# An antibody Fv against a putative sterol carrier protein

The binder covers a largely helical surface of a putative sterol carrier protein from Flammeovirgaceae, where exposed hydrophobic side chains lie beside short loops offering polar groups.

Target sequence: MENVTVEEIMKSYQVRFLKDKAEGKTLCIQFDISGEGGKAFTLQIQNGTLETIEGLEGNADCVMSATAENYIQLETGVLNPVTAMFTGKVKASNMLKVTEFTSLFRGFVSVKNEGLI

Starting design: VH: DVQLQESGPSLVKPSQTLSLTCSVTGDSVTNQLWSWIRKFPGNRLEYMGFVFTEKKFLYNPSLKSRISITRDTSKNQYYLDLNSVTTEDTATYYCANQDGDYWGQGTLVTVSA VL: DIVLTQSPATLSVTPGNSVSLSCRASQSVSEFFHWYQQKSHESPRLLIKYVFIRLSGIPSRFSGSGSGTDFTLSINSVETEDFGMYFCQQSTLFQNTFGGGTKLEIK

This is the structural model for those sequences.
């Protein structure tokens, strides 16, 4: 998996979104991705819809922080999520909300291998 | 490349503490999360927990009052201590990294009077 | 607790034929799902991580599929070296559990 960018991953969430599982749910996750190639963005889930917003917007249920390199390694399966958390390479302000978030999306590698992105 | 080797007693009496060592070569013990897994008679696997640092670890809730997983960076080793064992703790014990791509050979520990 | 149920418990196959091994989770594990092989007198060997990602050195006849609660390991054209136990594992952030195993044996 070469030349994956933060922007490509950010845009992938719309394809990865599991609308049926998100019905009746409200969740705001902010991503503070630092370093070269990083960017800040917000995923707002509201009753089965997903909006991607540039910047750290709204009242976040969880803020995810990482360097671009670590975030890309996490999303491409190179960096184990448990390892990422315990080593501090990826930080989350609310792990229960991370768990809820991951249940509402397909993985990046999965959709890329299917040719959807 | 990374290699893991379990060592410790093969026989432990009920109510004692089972203590095992995993020696790590080819990588520093500080660089990964390191796990213990055991396989019972009848081929059932149980994930026991992992250690990263003295303050950063996670244990299987079914074992948390009895288990301790620690590391020694100067010896490049990590350890399993399982207190108050019973015959139901008889199993083959494996050390492995958290990613699961490096495993020791396993060591059979029998708990018997 | 997330329970993984593997079926069948034993699968008999003639070398050269293809097989599928099933693993079902009691609740969604998203794609935090992995397959291991364990041959007699050997340690477990990770075959496939995150449903689809085959580890280096694993033959291409092994492939994974599924999502959420239903997962499959496929072995195309089974070879004699493939016989042994196969375990599924889930690794969500709060739990780590294994399935009960499927024994792949010669028919």
């Amino acid at each position: 998996m070469e030349n994956v960018t933060v922007e490509e991953i950010m845009k992938s969430y719309q394809v990865r979104f599991l609308k049926d599982k998100a019905e009746g749910k409200t969740l705001c996750i902010q991503f503070d991705i630092s370093g070269e190639g990083g960017k800040a963005f917000t995923l707002q889930i509201q009753n089965g819809t997903l909006e991607t917003i540039e910047g750290l917007e709204g009242n976040a249920d969880c803020v995810m922080s990482a360097t671009a390199e670590n975030y890309i390694q996490l999303e491409t399966g190179v960096l184990n999520p448990v390892t990422a958390m315990f080593t501090g390479k990826v930080k989350a302000s609310n792990m229960l909300k991370v768990t809820e978030f991951t249940s509402l999306f397909r993985g990046f590698v999965s959709v890329k291998n299917e040719g959807l992105i | 490349d990374v290699q893991l080797q379990e060592s410790g007693p093969s026989l432990v009496k009920p109510s004692q503490t089972l203590s095992l060592t995993c020696s790590v070569t080819g990588d520093s013990v500080t660089n990964q999360l390191w796990s213990w897994i055991r396989k019972f008679p009848g081929n059932r696997l149980e994930y026991m927990g992992f250690v990263f640092t003295e303050k950063k670890f996670l244990y299987n809730p079914s074992l948390k009052s009895r288990i301790s997983i620690t590391r020694d960076t100067s010896k490049n080793q990590y350890y399993l201590d399982l207190n108050s064992v019973t015959t139901e703790d008889t199993a083959t014990y494996y050390c492995a990294n958290q990613d699961g791509d490096y495993w020791g050979q396993g060591t059979l520990v029998t708990v018997s009077a | 607790d997330i329970v993984l149920t593997q079926s069948p418990a034993t699968l008999s196959v003639t070398p050269g034929n293809s097989v599928s091994l099933s693993c079902r989770a009691s609740q969604s594990v998203s794609e935090f799902f992995h397959w291991y092989q364990q041959k007699s007198h050997e340690s477990p060997r990770l075959l496939i991580k995150y449903v689809f990602i085959r580890l280096s050195g694993i033959p291409s006849r092994f492939s994974g599929s599924g999502s959420g609660t239903d997962f499959t390991l496929s072995i195309n054209s089974v070879e004699t070296e493939d016989f042994g136990m196969y375990f599924c594992q889930q690794s969500t952030l709060f739990q780590n559990t294994f399935g009960g195993g499927t024994k792949l044996e010669i028919k």

All structures and outcomes here are computed, and none has been tested by experiment. Numbering runs sequentially along each chain. Binder residues are marked heavy or light; all others belong to the target. Each variant is built on and compared with the reference, the best design so far.

## 1. Light F52L

In CDR-L2, light F52 rests against target S110. With leucine in its place, predicted affinity is higher, and this variant becomes the reference. Leucine touches the same serine, so the contacts do not explain the gain; a smaller side chain may simply fit more easily.

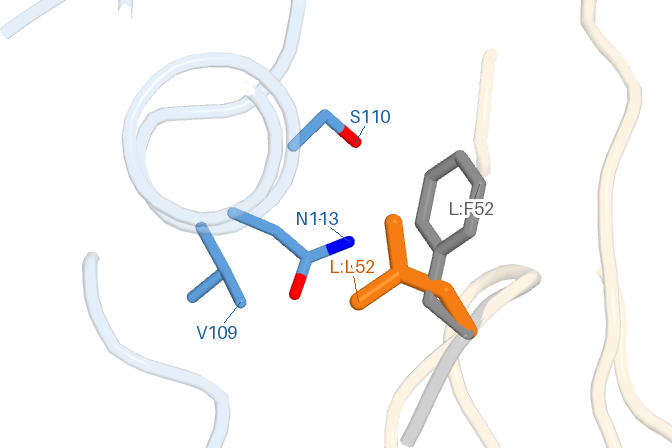
Light F52L near target V109, S110 and N113, with the old side chain gray, the new one orange and target residues blue. Only one of the repeated predictions is pictured each time, with dashes for its possible hydrogen bonds; a bond that most other predictions lack is treated as absent in the text.

## 2. Heavy D99L

Heavy D99, in CDR-H3, hydrogen-bonds to target N80. The leucine variant is much less likely to bind, by the model, and is dropped. Leucine only grazes N80 and cannot pair with its amide. Heavy Q98 picks up a hydrogen bond to N80 and packing on V82, but these apparently cannot replace the aspartate.

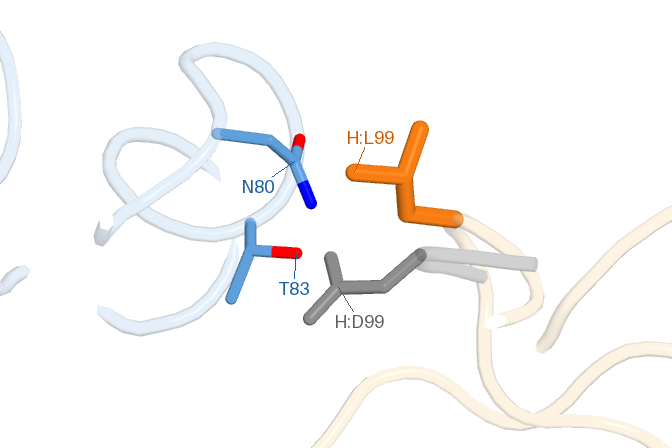
Heavy D99L beside target N80 and T83.

## 3. Heavy Q98V and light S30A

Heavy Q98, in CDR-H3, brushes target N80, V82 and T83, while light S30, in CDR-L1, brushes T102 and S103. Computed binding goes up, and both mutations are kept. The valine packs against V82, a plausible hydrophobic match, and the alanine skims T102. Because they change together, neither can take the credit alone.

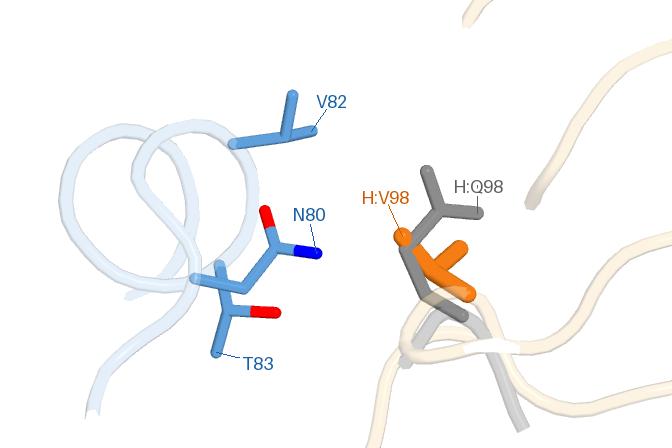
Heavy Q98V with target N80, V82 and T83.

## 4. Light E31D

From CDR-L1, light E31 lies against target R106 and hydrogen-bonds to S110 and the G107 backbone. Shortening it to aspartate gives a far poorer predicted binder, and the reference stands.

Aspartate bonds to S110 and the backbone of F108, V109 and S110, but no longer packs on R106. Nearby contacts rearrange: light K49 loses its bond to the G77 backbone, and light I53 leaves V109. The shorter side chain may gain its hydrogen bonds at the expense of the surrounding fit.

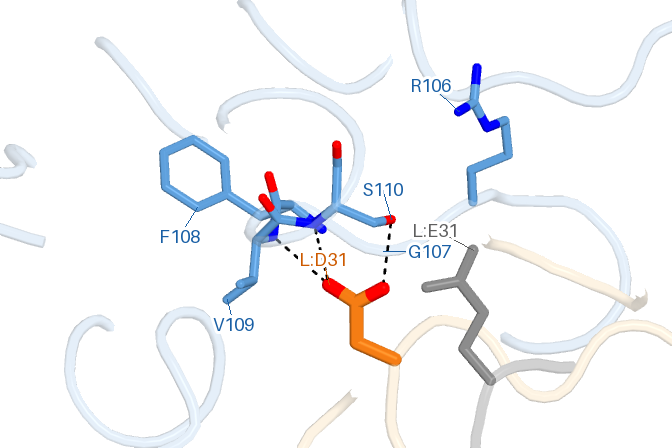
Light E31D beside target R106, G107, F108, V109 and S110.

## 5. Light E31N

The same glutamate, which spans target R106, G107 and S110, now becomes asparagine. Predicted affinity is far lower, so glutamate stays. Asparagine makes only faint contact with G107. Since aspartate keeps the charge and also fares badly, side-chain length probably matters here.

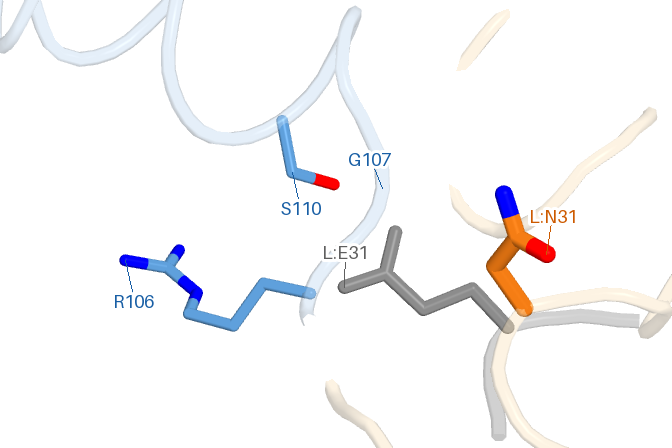
Light E31N with target R106, G107 and S110.

## 6. Heavy F50W

In CDR-H2, heavy F50 sits against target V82 and F86. Tryptophan makes the design less likely to bind, by the model, and is not kept. It touches the same residues, and light F94 gains contact with L96, but heavy V98 loses V82. The larger ring may disturb its neighbours' packing.

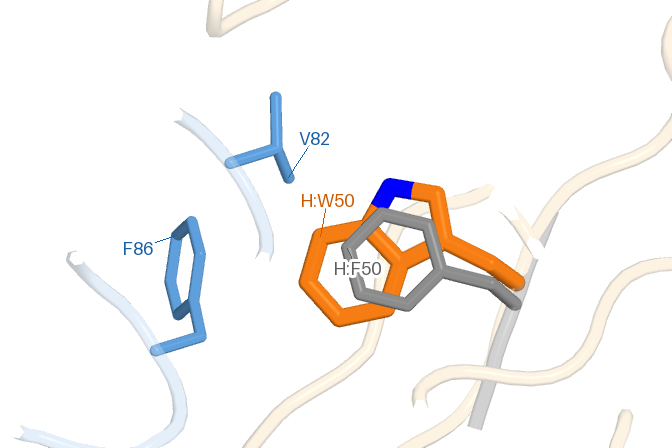
Heavy F50W against target V82 and F86.

## 7. Light E31D and light L52D

Aspartates replace light E31, the partner of target R106, G107 and S110, and light L52, which rests on S110. Computed binding goes down sharply, and both are discarded. Light D31 merely packs on G107, while light D52 hydrogen-bonds to N113. Light E31D is very costly by itself, so the effect of light L52D remains unclear.

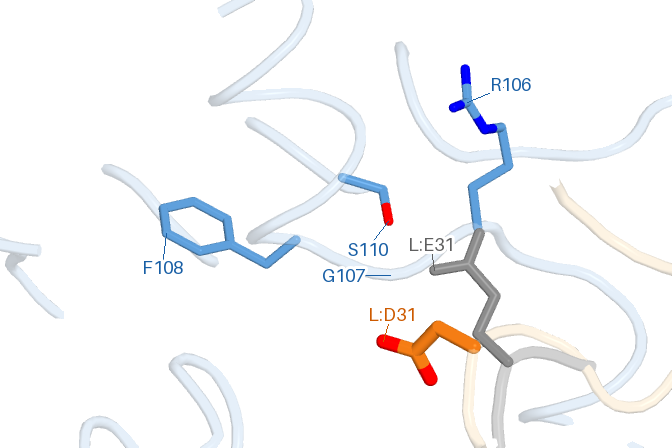
Light E31D near target R106, G107, F108 and S110.

## 8. Light S91Q

Light S91, in CDR-L3, has no persistent contact with the target. The glutamine variant is a better predicted binder and becomes the reference. Its longer side chain hydrogen-bonds to target N80, while light L93 gains packing on V98 and light F94 on L96. Reaching this polar partner may help seat the whole loop.

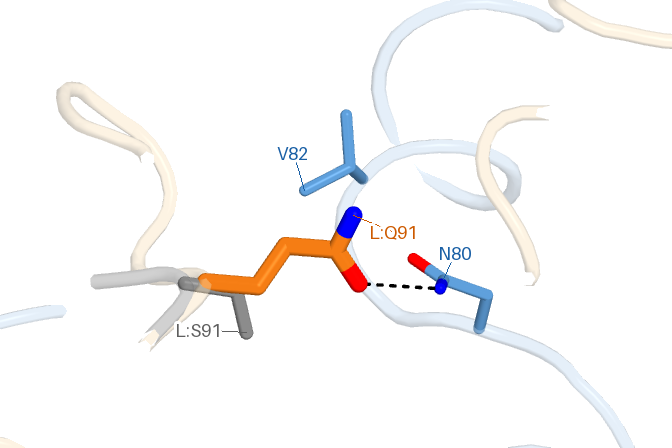
Light S91Q beside target N80 and V82.

## 9. Light I53Y

Light I53, in CDR-L2, packs against target V109. Predicted affinity is lower with tyrosine, so isoleucine remains. Tyrosine keeps V109, adds contact with T76 and G77, and hydrogen-bonds to the T76 backbone. However, light K49 loses its bond to G77, light E31 its packing on R106, and light L52 its contact with N113. The ring probably displaces more than it contributes.

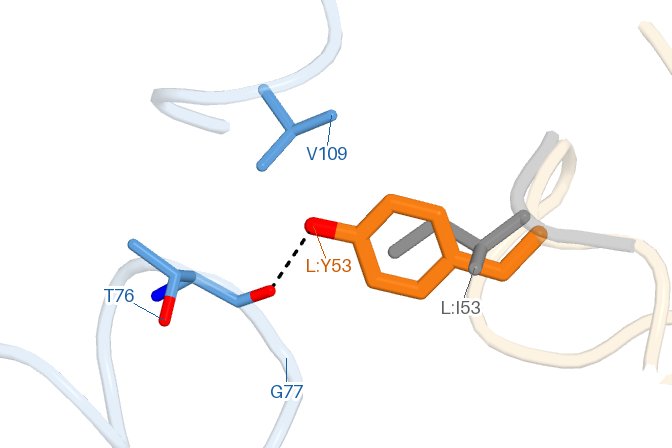
Light I53Y with target T76, G77 and V109.

## 10. Light L93I

From CDR-L3, light L93 nestles among target P81, V82, M85, M95 and V98. Computed binding hardly moves with isoleucine, and the reference keeps leucine. The isomer loses V98 but retains the rest, suggesting that this hydrophobic patch tolerates a modest change of shape.

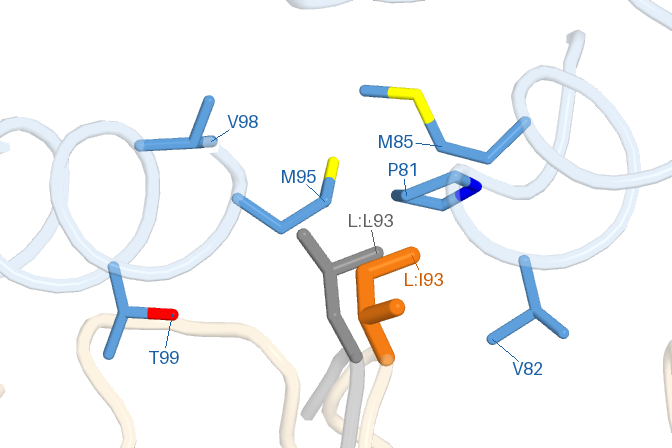
Light L93I among target P81, V82, M85, M95, V98 and T99.

## 11. Heavy L58D

Heavy L58, in CDR-H2, only grazes target F86. The aspartate variant is about as likely to bind, by the model, and is not adopted. It grazes F86 too, though heavy V98 loses contact with V82. The position seems peripheral enough to accept a charge.

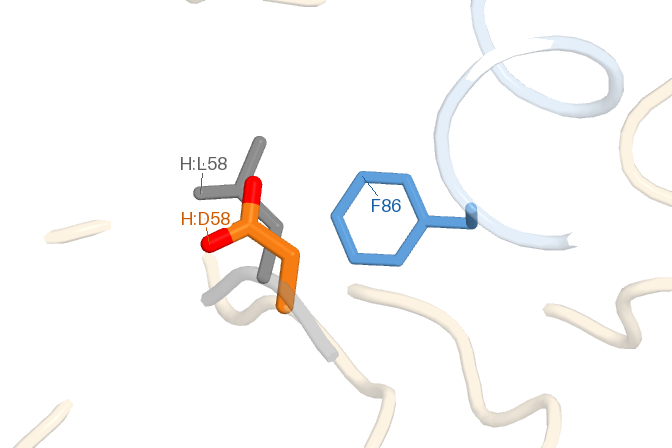
Heavy L58D near target F86.

## 12. Light L52A

In the current reference, light L52 lies against target S110 and N113. Trimming it to alanine leaves predicted affinity essentially unchanged, and leucine stays. Alanine scarcely reaches either residue, which suggests that packing here contributes little.

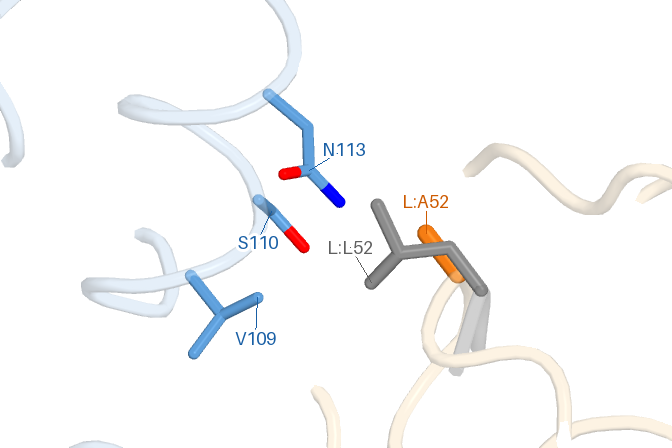
Light L52A with target V109, S110 and N113.

## 13. Light L52M

Methionine now replaces that leucine, the neighbour of target S110 and N113. The result is a comparable predicted binder, so the reference is unchanged. Methionine keeps both contacts and adds V109. As with alanine, the amount of contact at this position seems to matter little.

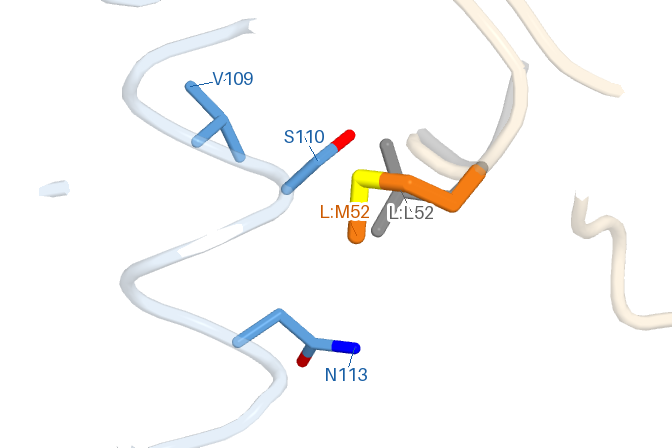
Light L52M beside target V109, S110 and N113.

## 14. Heavy L33G and light L93Y

Heavy L33, in CDR-H1, covers target V82, T83 and F86, while light L93 touches P81, V82, M85, M95 and V98. Computed binding goes down, and neither mutation is kept.

Glycine makes no lasting contact, although heavy F52 takes up packing on V82 and T83. Tyrosine loses V82, and light E31 loses its salt bridge with R106. Poorer coverage of the hydrophobic surface is a plausible cause, but the mutations' effects cannot be separated.

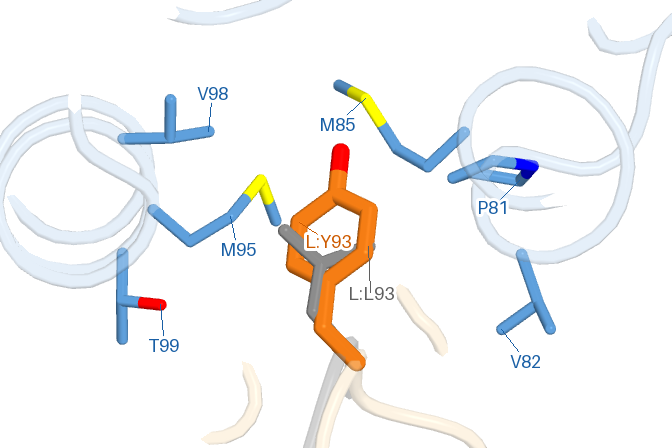
Light L93Y among target P81, V82, M85, M95, V98 and T99.

## 15. Light A30S and light L93V

Light A30, now resting on target T102, reverts to serine, and valine replaces light L93 in the patch of P81, V82, M85, M95 and V98. This variant is a poorer predicted binder and is set aside.

Serine keeps T102, but light F32 loses it, and light S28 gains contacts with K21 and the S103 backbone. Valine misses P81 and V98. It may be too short for the patch, though either mutation could be responsible.

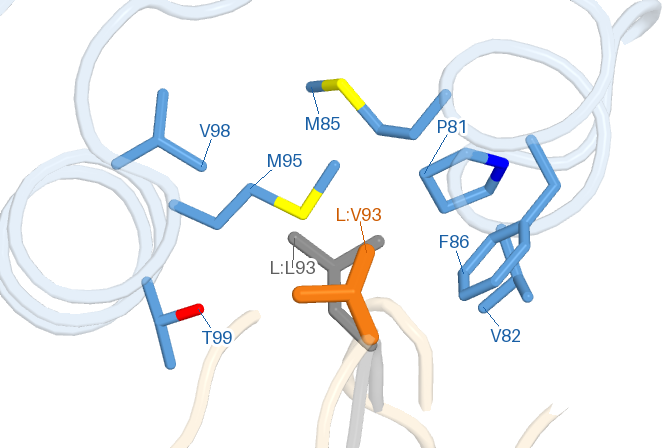
Light L93V with target P81, V82, M85, F86, M95, V98 and T99.

## The final design and what the target favors

Variant 8 is the best overall, combining heavy Q98V with light S30A, F52L and S91Q. Its predicted affinity is far higher than that of the starting design, and its interface is modelled with confidence.

Final design: VH: DVQLQESGPSLVKPSQTLSLTCSVTGDSVTNQLWSWIRKFPGNRLEYMGFVFTEKKFLYNPSLKSRISITRDTSKNQYYLDLNSVTTEDTATYYCANVDGDYWGQGTLVTVSA VL: DIVLTQSPATLSVTPGNSVSLSCRASQSVAEFFHWYQQKSHESPRLLIKYVLIRLSGIPSRFSGSGSGTDFTLSINSVETEDFGMYFCQQQTLFQNTFGGGTKLEIK

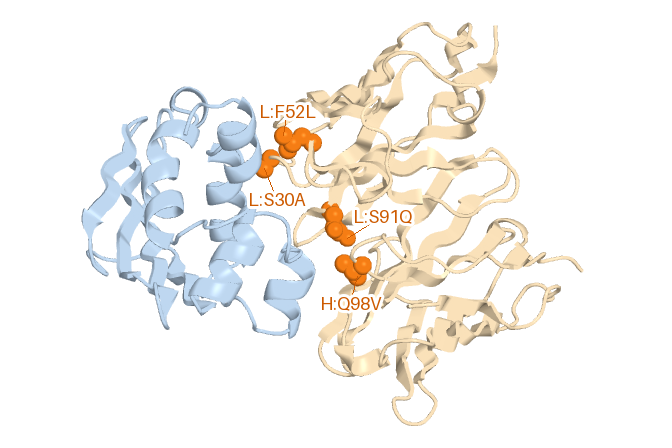
The whole final complex, with the target pale blue, the binder pale orange and side chains that differ from the start shown as orange spheres.

The predictions favor hydrophobic cover for target V82 and F86, supplied by heavy L33, F50, F52 and V98, and leucine or isoleucine at light 93 against P81, M85 and M95. Target N80 calls for polar partners: heavy D99 and light Q91, joined by light Y50. Light 31 is best as glutamate, long enough to form a salt bridge with target R106 while hydrogen-bonding to G107 and S110.

Heavy 58 appears tolerant, and light 52 accepts alanine, leucine or methionine, with leucine preferred to phenylalanine. The predictions argue against shortening light E31, making heavy 99 hydrophobic, or placing tryptophan at heavy 50 or tyrosine at light 53. New contacts seem most useful when they leave the neighbouring ones intact.